Client: The target is a putative restriction endonuclease from Streptomyces.

Target sequence: MLLVVEIVSKSNPKNDLVTKLDDYPRMGVPLYVVVDPRNGSIAVHSEPKDGPDGLRYRCSVPYGFGDVVPAGRWTFDTSALVRYR

Starting nanobody sequence: EVQLVESGGGLVRAGGSLRLSCAASLRGVPIDSLAFGWFRQDPGKEREFVAAIIWSVGLKSYPDSVKGRFTISKDNARNAVYLQMNNLKPEDTAVYYCAVAELNGYFFGEFEYWGQGTQVTVSS

Here is the predicted structure of the unmutated complex.
Amino acid sequence: MLLVVEIVSKSNPKNDLVTKLDDYPRMGVPLYVVVDPRNGSIAVHSEPKDGPDGLRYRCSVPYGFGDVVPAGRWTFDTSALVRYR
Amino acid sequence: EVQLVESGGGLVRAGGSLRLSCAASLRGVPIDSLAFGWFRQDPGKEREFVAAIIWSVGLKSYPDSVKGRFTISKDNARNAVYLQMNNLKPEDTAVYYCAVAELNGYFFGEFEYWGQGTQVTVSS
């Protein structure tokens, strides 16, 4: 089972996030975790399923820095994360 | 160039603790571009993910099987990561490997550099 974790960069905020939200479900990536230090947010995208708008993640759960973040059979400790200045 | 040396394995009774160390020798590779992982393997089985840390931001990850018992940490001064293993069980018996990934697209399980492993044996 494949999991992708991405840390959003300060200097190249992301056109790629939209593309990856489209591409990763089609590639069979069951979990996609986006960590964004620009605003202290985490998003867990899961349940890639076919539907009227194609194969897309059907579940997206938001978290904040400092949360314990479950993603499938993994657990992320985010207590050391800090936002960009 | 990345070279990894694990240490700290051994024989311990169930319920006991061990601390594994992984020292990295880095040449031409900035440590802030790396993720460190611990994996374990029994003979004849697939390698199992145990813990990871993204060096630059300190993000840590664990599977449910070790959550609350194992803790990964880093030491900036020594370019080292540690795995603190508490409340050990016989099923934790395995060879433990330190591994490193260069982060271009942050994939767990795409670790490129591996140590030779250290044996952990938990007796009942």

Consultant: All structures and binding effects discussed here are computed predictions rather than measurements.

Client: With each chain numbered sequentially, does the binder edit L59Y preserve, improve or reduce binding?

Consultant: It greatly reduces predicted binding. Leu59, in CDR2, rests against the target's Phe76, Thr78 and Leu81, and with tyrosine no reliable complex emerges. The larger ring probably does not fit this mostly nonpolar patch. The starting design remains the parent sequence.

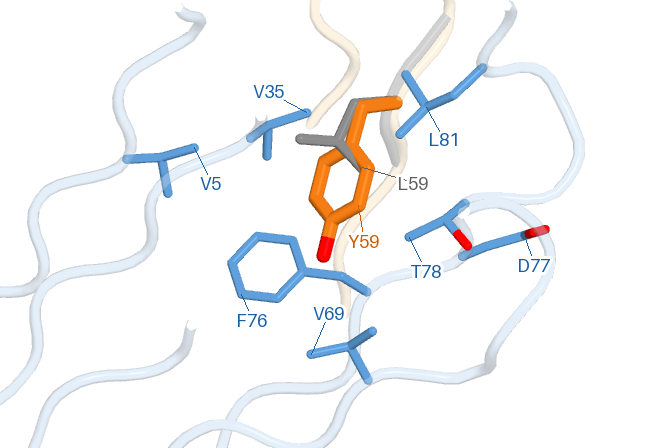
L59Y laid onto the earlier pose, with the old side chain gray, the new one orange and target residues, including Phe76, Thr78 and Leu81, blue. Throughout, dashed lines are the polar contacts of just the one model drawn; the text goes by what most predictions agree on, which may be fewer bonds.

Client: Is the Y106F candidate better, worse or the same as the parent sequence?

Consultant: Better, by prediction, so it becomes the parent sequence. Tyr106, in CDR3, lies against the target's Val5, Glu6 and Ile7. Phenylalanine keeps the ring, drops the hydroxyl and meets the target's Glu6 and Lys20. That shift does not clearly explain the gain.

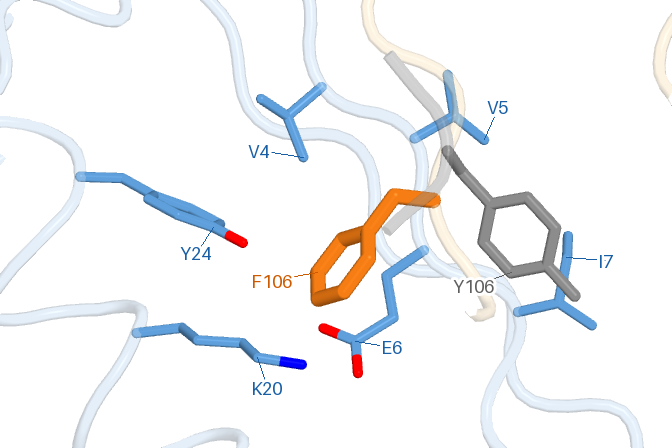
Y106F with target residues Val5, Glu6, Ile7 and Lys20.

Client: Imagine a candidate differing from the parent sequence only by G58F+S61N+G109E. How would its affinity compare?

Consultant: Predicted affinity is far lower, and the edits are dropped. In CDR2, Gly58 grazes the target's Asp77 and Ala80 while Ser61 contacts its Phe76; in CDR3, Gly109 brushes its Leu3. The candidate cannot be placed reliably. Replacing two glycines could crowd the interface, but no single edit can be blamed.

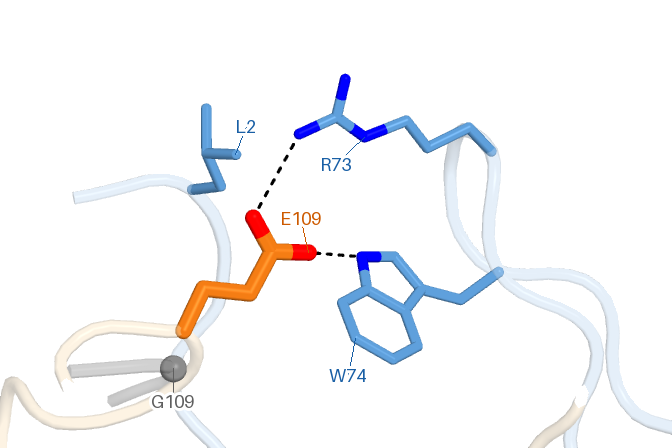
G109E with target residues Leu2, Arg73 and Trp74.

Client: If L59D is introduced, what happens to binding?

Consultant: Predicted binding decreases sharply, with no dependable bound structure. Aspartate would bring a charge beside the target's Phe76 and Leu81, where shedding water is probably costly. Leucine stays.

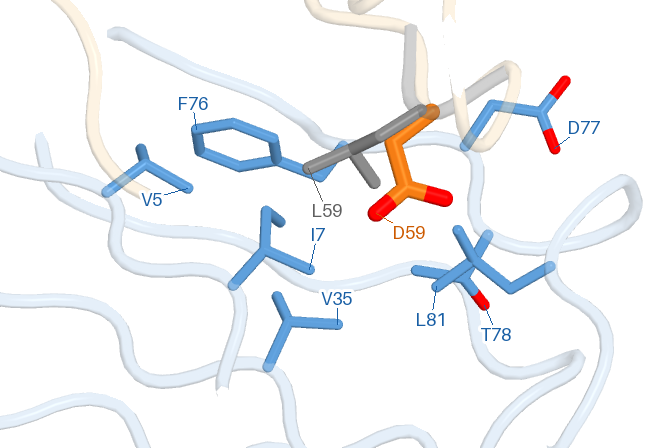
L59D laid onto the earlier pose, with target residues Phe76, Thr78 and Leu81.

Client: Is the L103F candidate predicted to bind more strongly?

Consultant: Yes, it appears to, and the edit is kept. Leu103, in CDR3, has no consistent target contact, whereas phenylalanine reaches the target's Ile7. The larger ring plausibly covers more of that hydrophobic side chain.

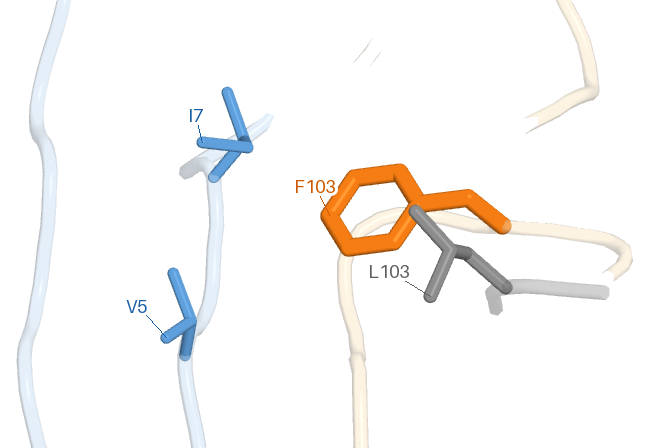
L103F with target residues Val5 and Ile7.

Client: After L59I, does binding go down?

Consultant: Yes, predicted binding falls steeply, so leucine stays. Its packing against the target's Phe76, Thr78 and Leu81 gives way to an uncertain arrangement. Isoleucine is similarly hydrophobic but branches nearer the backbone, suggesting that shape matters here.

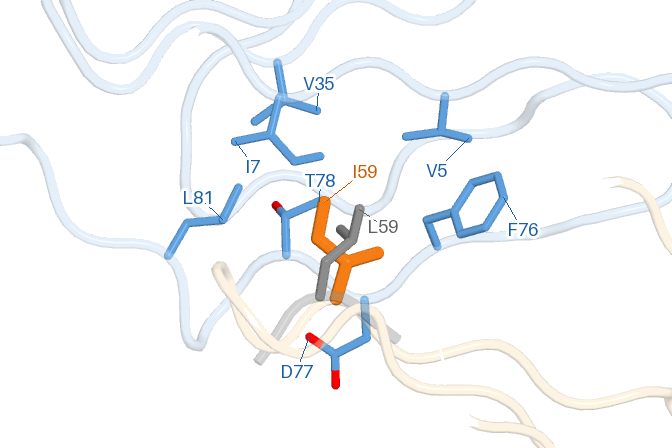
L59I with target residues Phe76, Thr78 and Leu81.

Client: Following V57I, is binding preserved, improved or reduced?

Consultant: Greatly reduced in the prediction, so valine stays. Both side chains at this CDR2 position contact the target's Ile7 and Leu81. The contacts leave the loss unexplained, though the extra carbon may crowd a snug site.

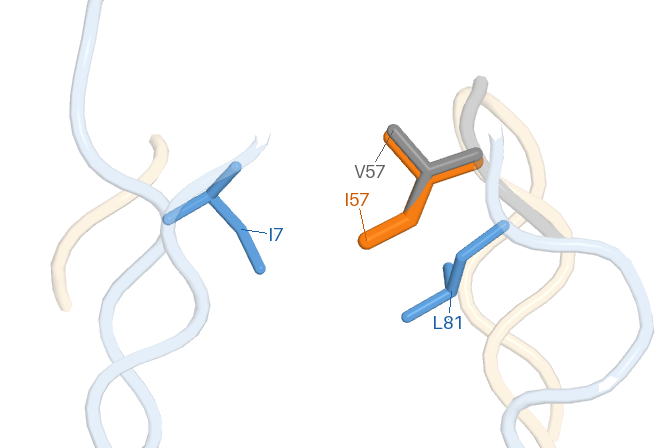
V57I with target residues Ile7 and Leu81.

Client: Is F103Y+F106Y+F107V better, worse or the same as the parent sequence?

Consultant: Worse, by prediction, and these CDR3 edits are set aside. Tyr103 keeps the contact with the target's Ile7 and adds a hydrogen bond to its backbone. Position 106 still skims the target's Val4 and Val5 but leaves its Tyr24. Phe107's backbone hydrogen bond with that Val5 becomes a faint touch with valine. The lost bond may matter, but the effects cannot be separated.

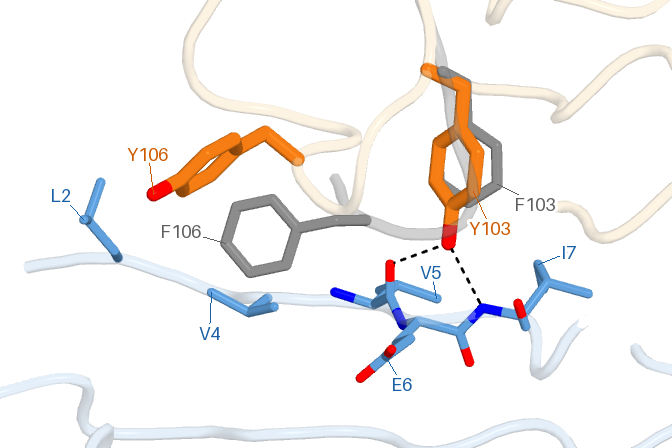
F106Y and F103Y, with the old binder laid onto the new pose, beside target residues Val4, Val5 and Ile7.

Client: Imagine the parent sequence with only G58A+F106M+F107Y added. How would affinity compare?

Consultant: Predicted affinity is roughly unchanged, and the parent sequence stands. Ala58, like glycine, grazes the target's Asp77 and Ala80. Met106 settles against the target's Val4 and Tyr24, which Phe106 only brushes, and Tyr107 retains the backbone bond to its Val5. Together, these edits seem tolerated.

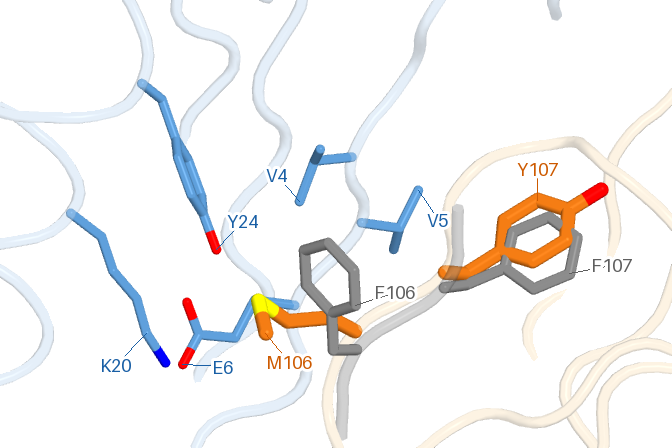
F106M and F107Y with target residues Val4, Val5 and Tyr24.

Client: If V29I+F106Y+F111Y is introduced, what happens to binding?

Consultant: Predicted binding increases, and all three edits carry forward. Where Phe106 makes only glancing contacts, Tyr106 lies against the target's Glu6 and Lys20 and hydrogen-bonds to that lysine. Binder positions 29, in CDR1, and 111, in CDR3, have no consistent target contact before or after. The new bond may help, but phenylalanine wins the earlier direct comparison, so tyrosine cannot take the credit.

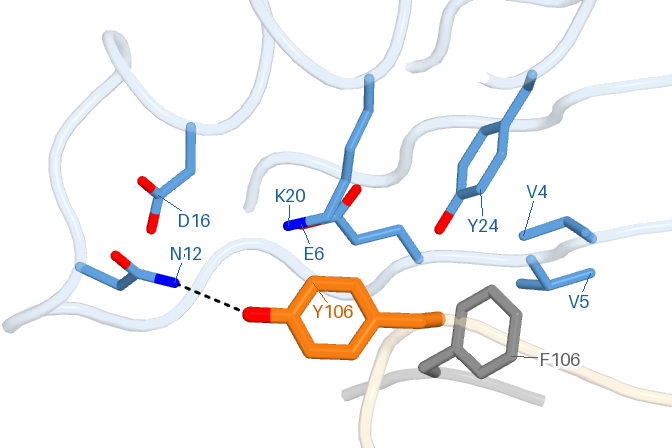
F106Y with target residues Glu6, Lys20 and Tyr24.

Client: Is the K60H candidate predicted to bind more strongly?

Consultant: No, it is expected to bind more weakly, so lysine stays. Both residues at this CDR2 position contact the target's Asp77 and share a backbone hydrogen bond with it. Contacts alone do not explain the loss; mostly neutral histidine may attract the aspartate less.

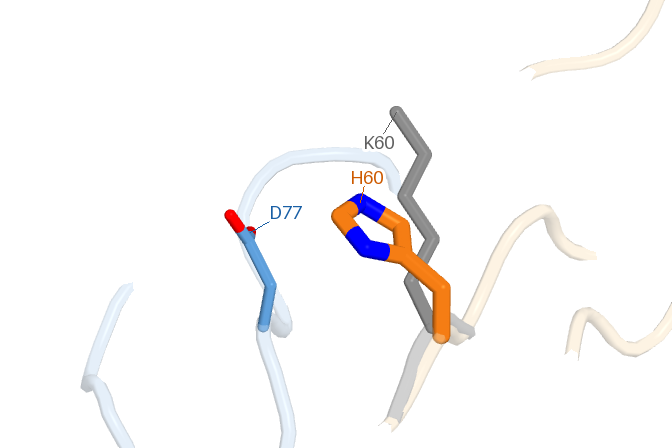
K60H with target residue Asp77.

Client: After L59I+F103L+Y106R, does binding go down?

Consultant: Yes, predicted binding drops greatly, and none is kept. In the parent sequence, Leu59 occupies the patch around the target's Phe76, Phe103 covers its Val5 and Ile7, and Tyr106 bonds to its Lys20. The candidate has no trustworthy placement. L59I is very damaging alone and could be enough to account for this.

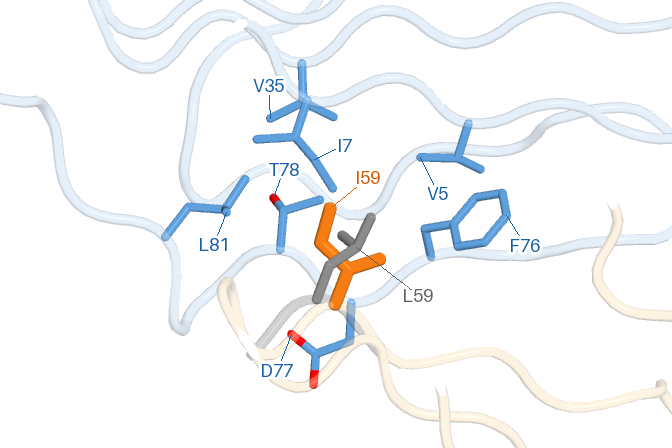
L59I with target residues Phe76, Thr78 and Leu81.

Client: Following F107L, is binding preserved, improved or reduced?

Consultant: Improved in the prediction, making this the parent sequence. Phe107 brushes the target's Val5, and leucine lightly touches its Phe76 too. Elsewhere, the binder's framework Asp64 gains packing against the target's Arg73, while the binder's Phe103 leaves the target's Ile7. The smaller side chain may let the binder seat differently.

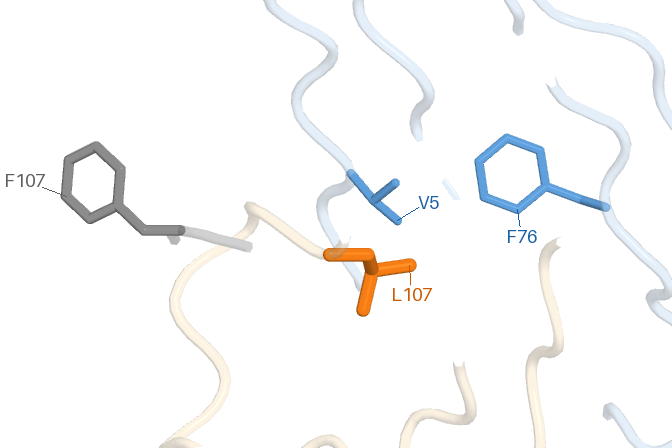
F107L, with the old binder laid onto the new pose, beside target residues Val5 and Phe76.

Client: Is the G105Q candidate better, worse or the same?

Consultant: Far worse, by prediction, so glycine stays. Gly105, in CDR3, forms a backbone hydrogen bond with the target's Val5; glutamine loses it and leans on the neighboring Glu6. The binder's Phe103 also shifts from the target's Val5 to Ile7. Glycine's flexibility probably permits the backbone pairing.

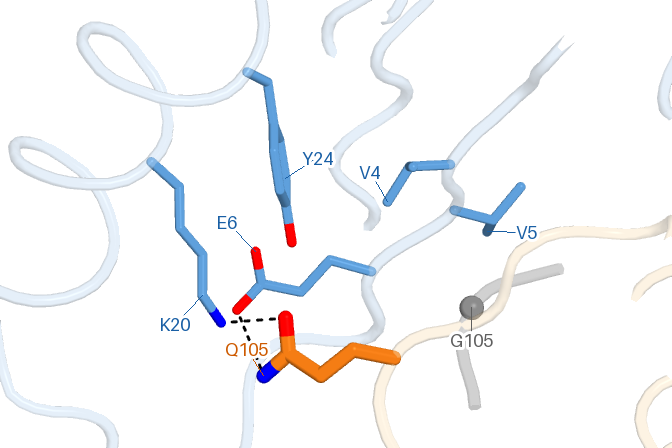
G105Q with target residues Val4, Val5 and Glu6.

Client: Imagine Y106A as the only difference. How would affinity compare?

Consultant: Predicted affinity is lower, and tyrosine stays. In this parent sequence, Tyr106 is modelled against the target's Leu2 and Val4, whereas alanine only skims its Met1 and Leu3. A methyl group is probably too small to cover that surface.

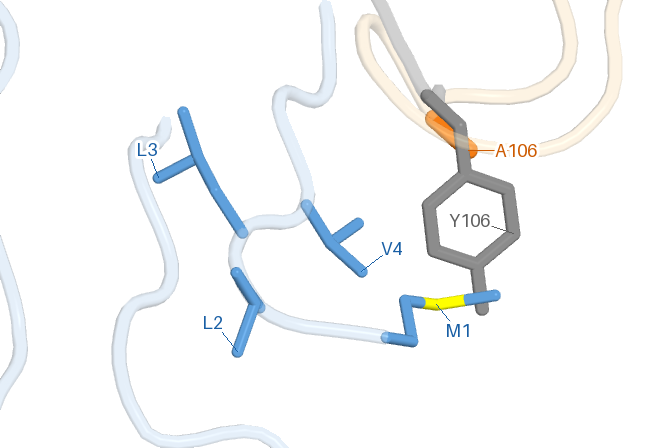
Y106A with target residues Met1, Leu2, Leu3 and Val4.

Client: If L107M is introduced, what happens to binding?

Consultant: Predicted binding decreases, so leucine is retained. Methionine engages the target's Val5 and Phe76 more fully, but the binder's Phe103 loses its contact with that valine. The longer side chain may gain packing at its neighbor's expense.

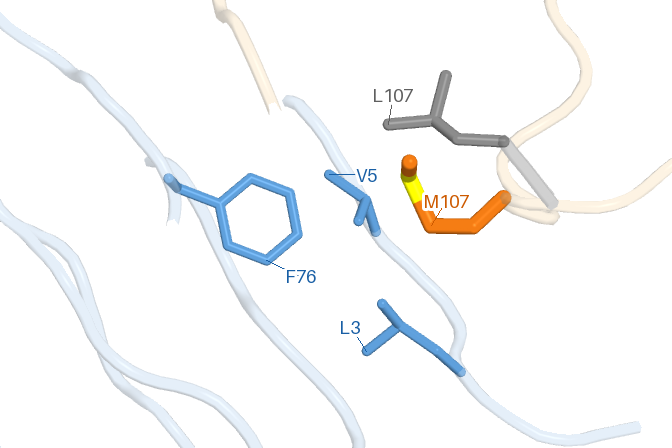
L107M with target residues Leu3, Val5 and Phe76.

Client: Is the G58P candidate predicted to bind more strongly?

Consultant: No, it is expected to bind far more weakly, and glycine stays. Proline presses on the target's Ala80, which glycine only grazes, but the binder's Leu59 loses the target's Thr78. Proline's rigid backbone may distort CDR2.

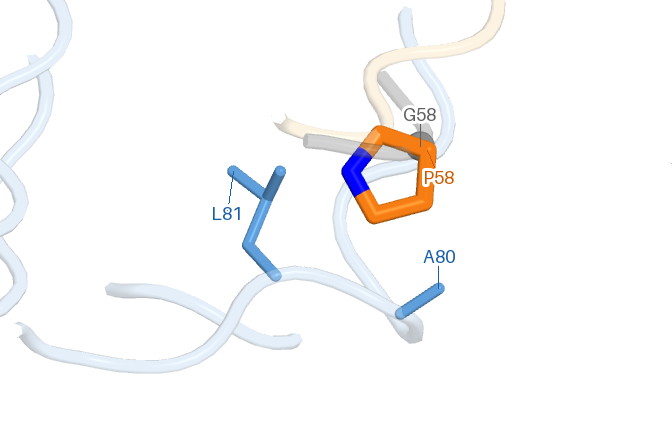
G58P with target residues Ala80 and Leu81.

Client: After F108L, does binding go down?

Consultant: Yes, predicted binding goes down, so phenylalanine remains. Both residues at this CDR3 position meet the target's Leu3 and Trp74. The contacts do not distinguish them, although an aromatic ring may fit the tryptophan better.

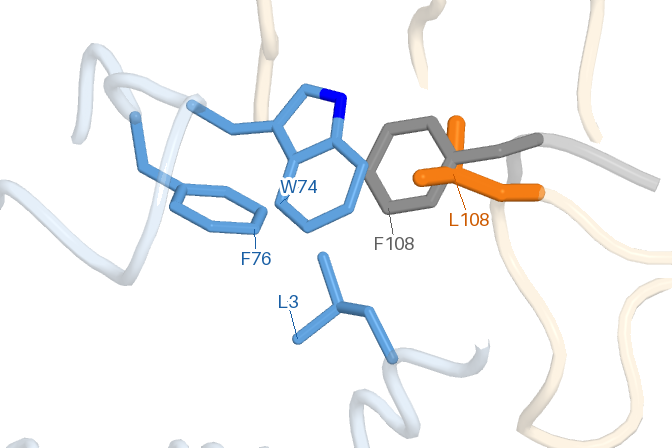
F108L with target residues Leu3, Trp74 and Phe76.

Client: Following L59E, is binding preserved, improved or reduced?

Consultant: Greatly reduced in the prediction, with no convincing complex, so the edit is dropped. Glutamate is longer than aspartate, but its charge seems equally unsuited to leucine's place against the target's Phe76, Thr78 and Leu81.

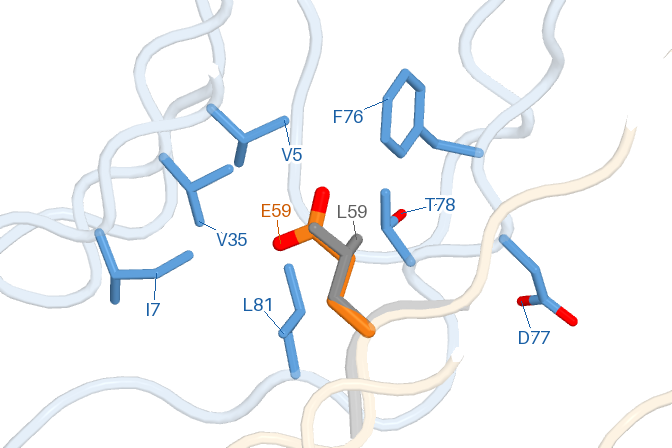
L59E laid onto the earlier pose, with target residues Phe76, Thr78 and Leu81.

Client: Which design is best overall?

Consultant: The one carrying V29I+L103F+F107L+F111Y, which has a confidently modelled interface and is predicted to bind far better than the start.

Final sequence: EVQLVESGGGLVRAGGSLRLSCAASLRGIPIDSLAFGWFRQDPGKEREFVAAIIWSVGLKSYPDSVKGRFTISKDNARNAVYLQMNNLKPEDTAVYYCAVAEFNGYLFGEYEYWGQGTQVTVSS

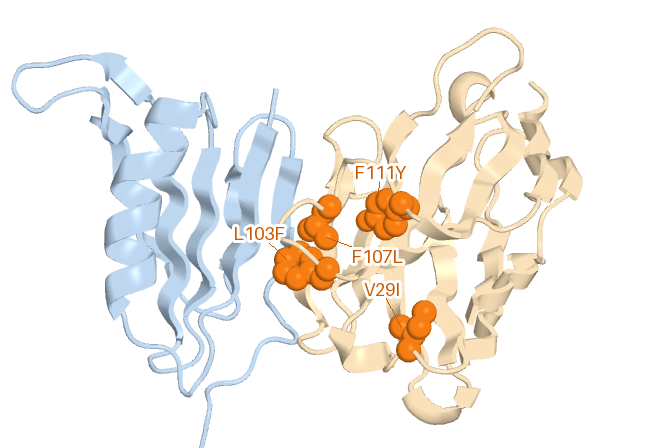
The whole final complex, with the target pale blue, the binder pale orange and side chains that differ from the start as orange spheres.

Client: What does this target want from a binder?

Consultant: The predictions favor backbone pairing with its strands, supported by closely fitted hydrophobic side chains. The binder's Lys60, Tyr62 and Asp64 pair with the target's Asp77, Thr75 and Arg73, respectively, and framework Phe49 rests on the target's Trp74.

In CDR2, they favor Leu59 against the target's Phe76, Thr78 and Leu81, compact Val57 against its Ile7 and Leu81, a small residue at 58, and lysine over histidine at 60. In CDR3, they favor Phe103 and flexible Gly105 at the target's Val5, a sizeable side chain at 106, leucine at 107, and aromatic Phe108 against the target's Leu3 and Trp74.

They disfavor charge, extra bulk or altered branching at binder position 59, isoleucine at 57, proline at 58, glutamine at 105 and alanine at 106. Even conservative edits can be costly, so shape appears to matter as much as hydrophobicity.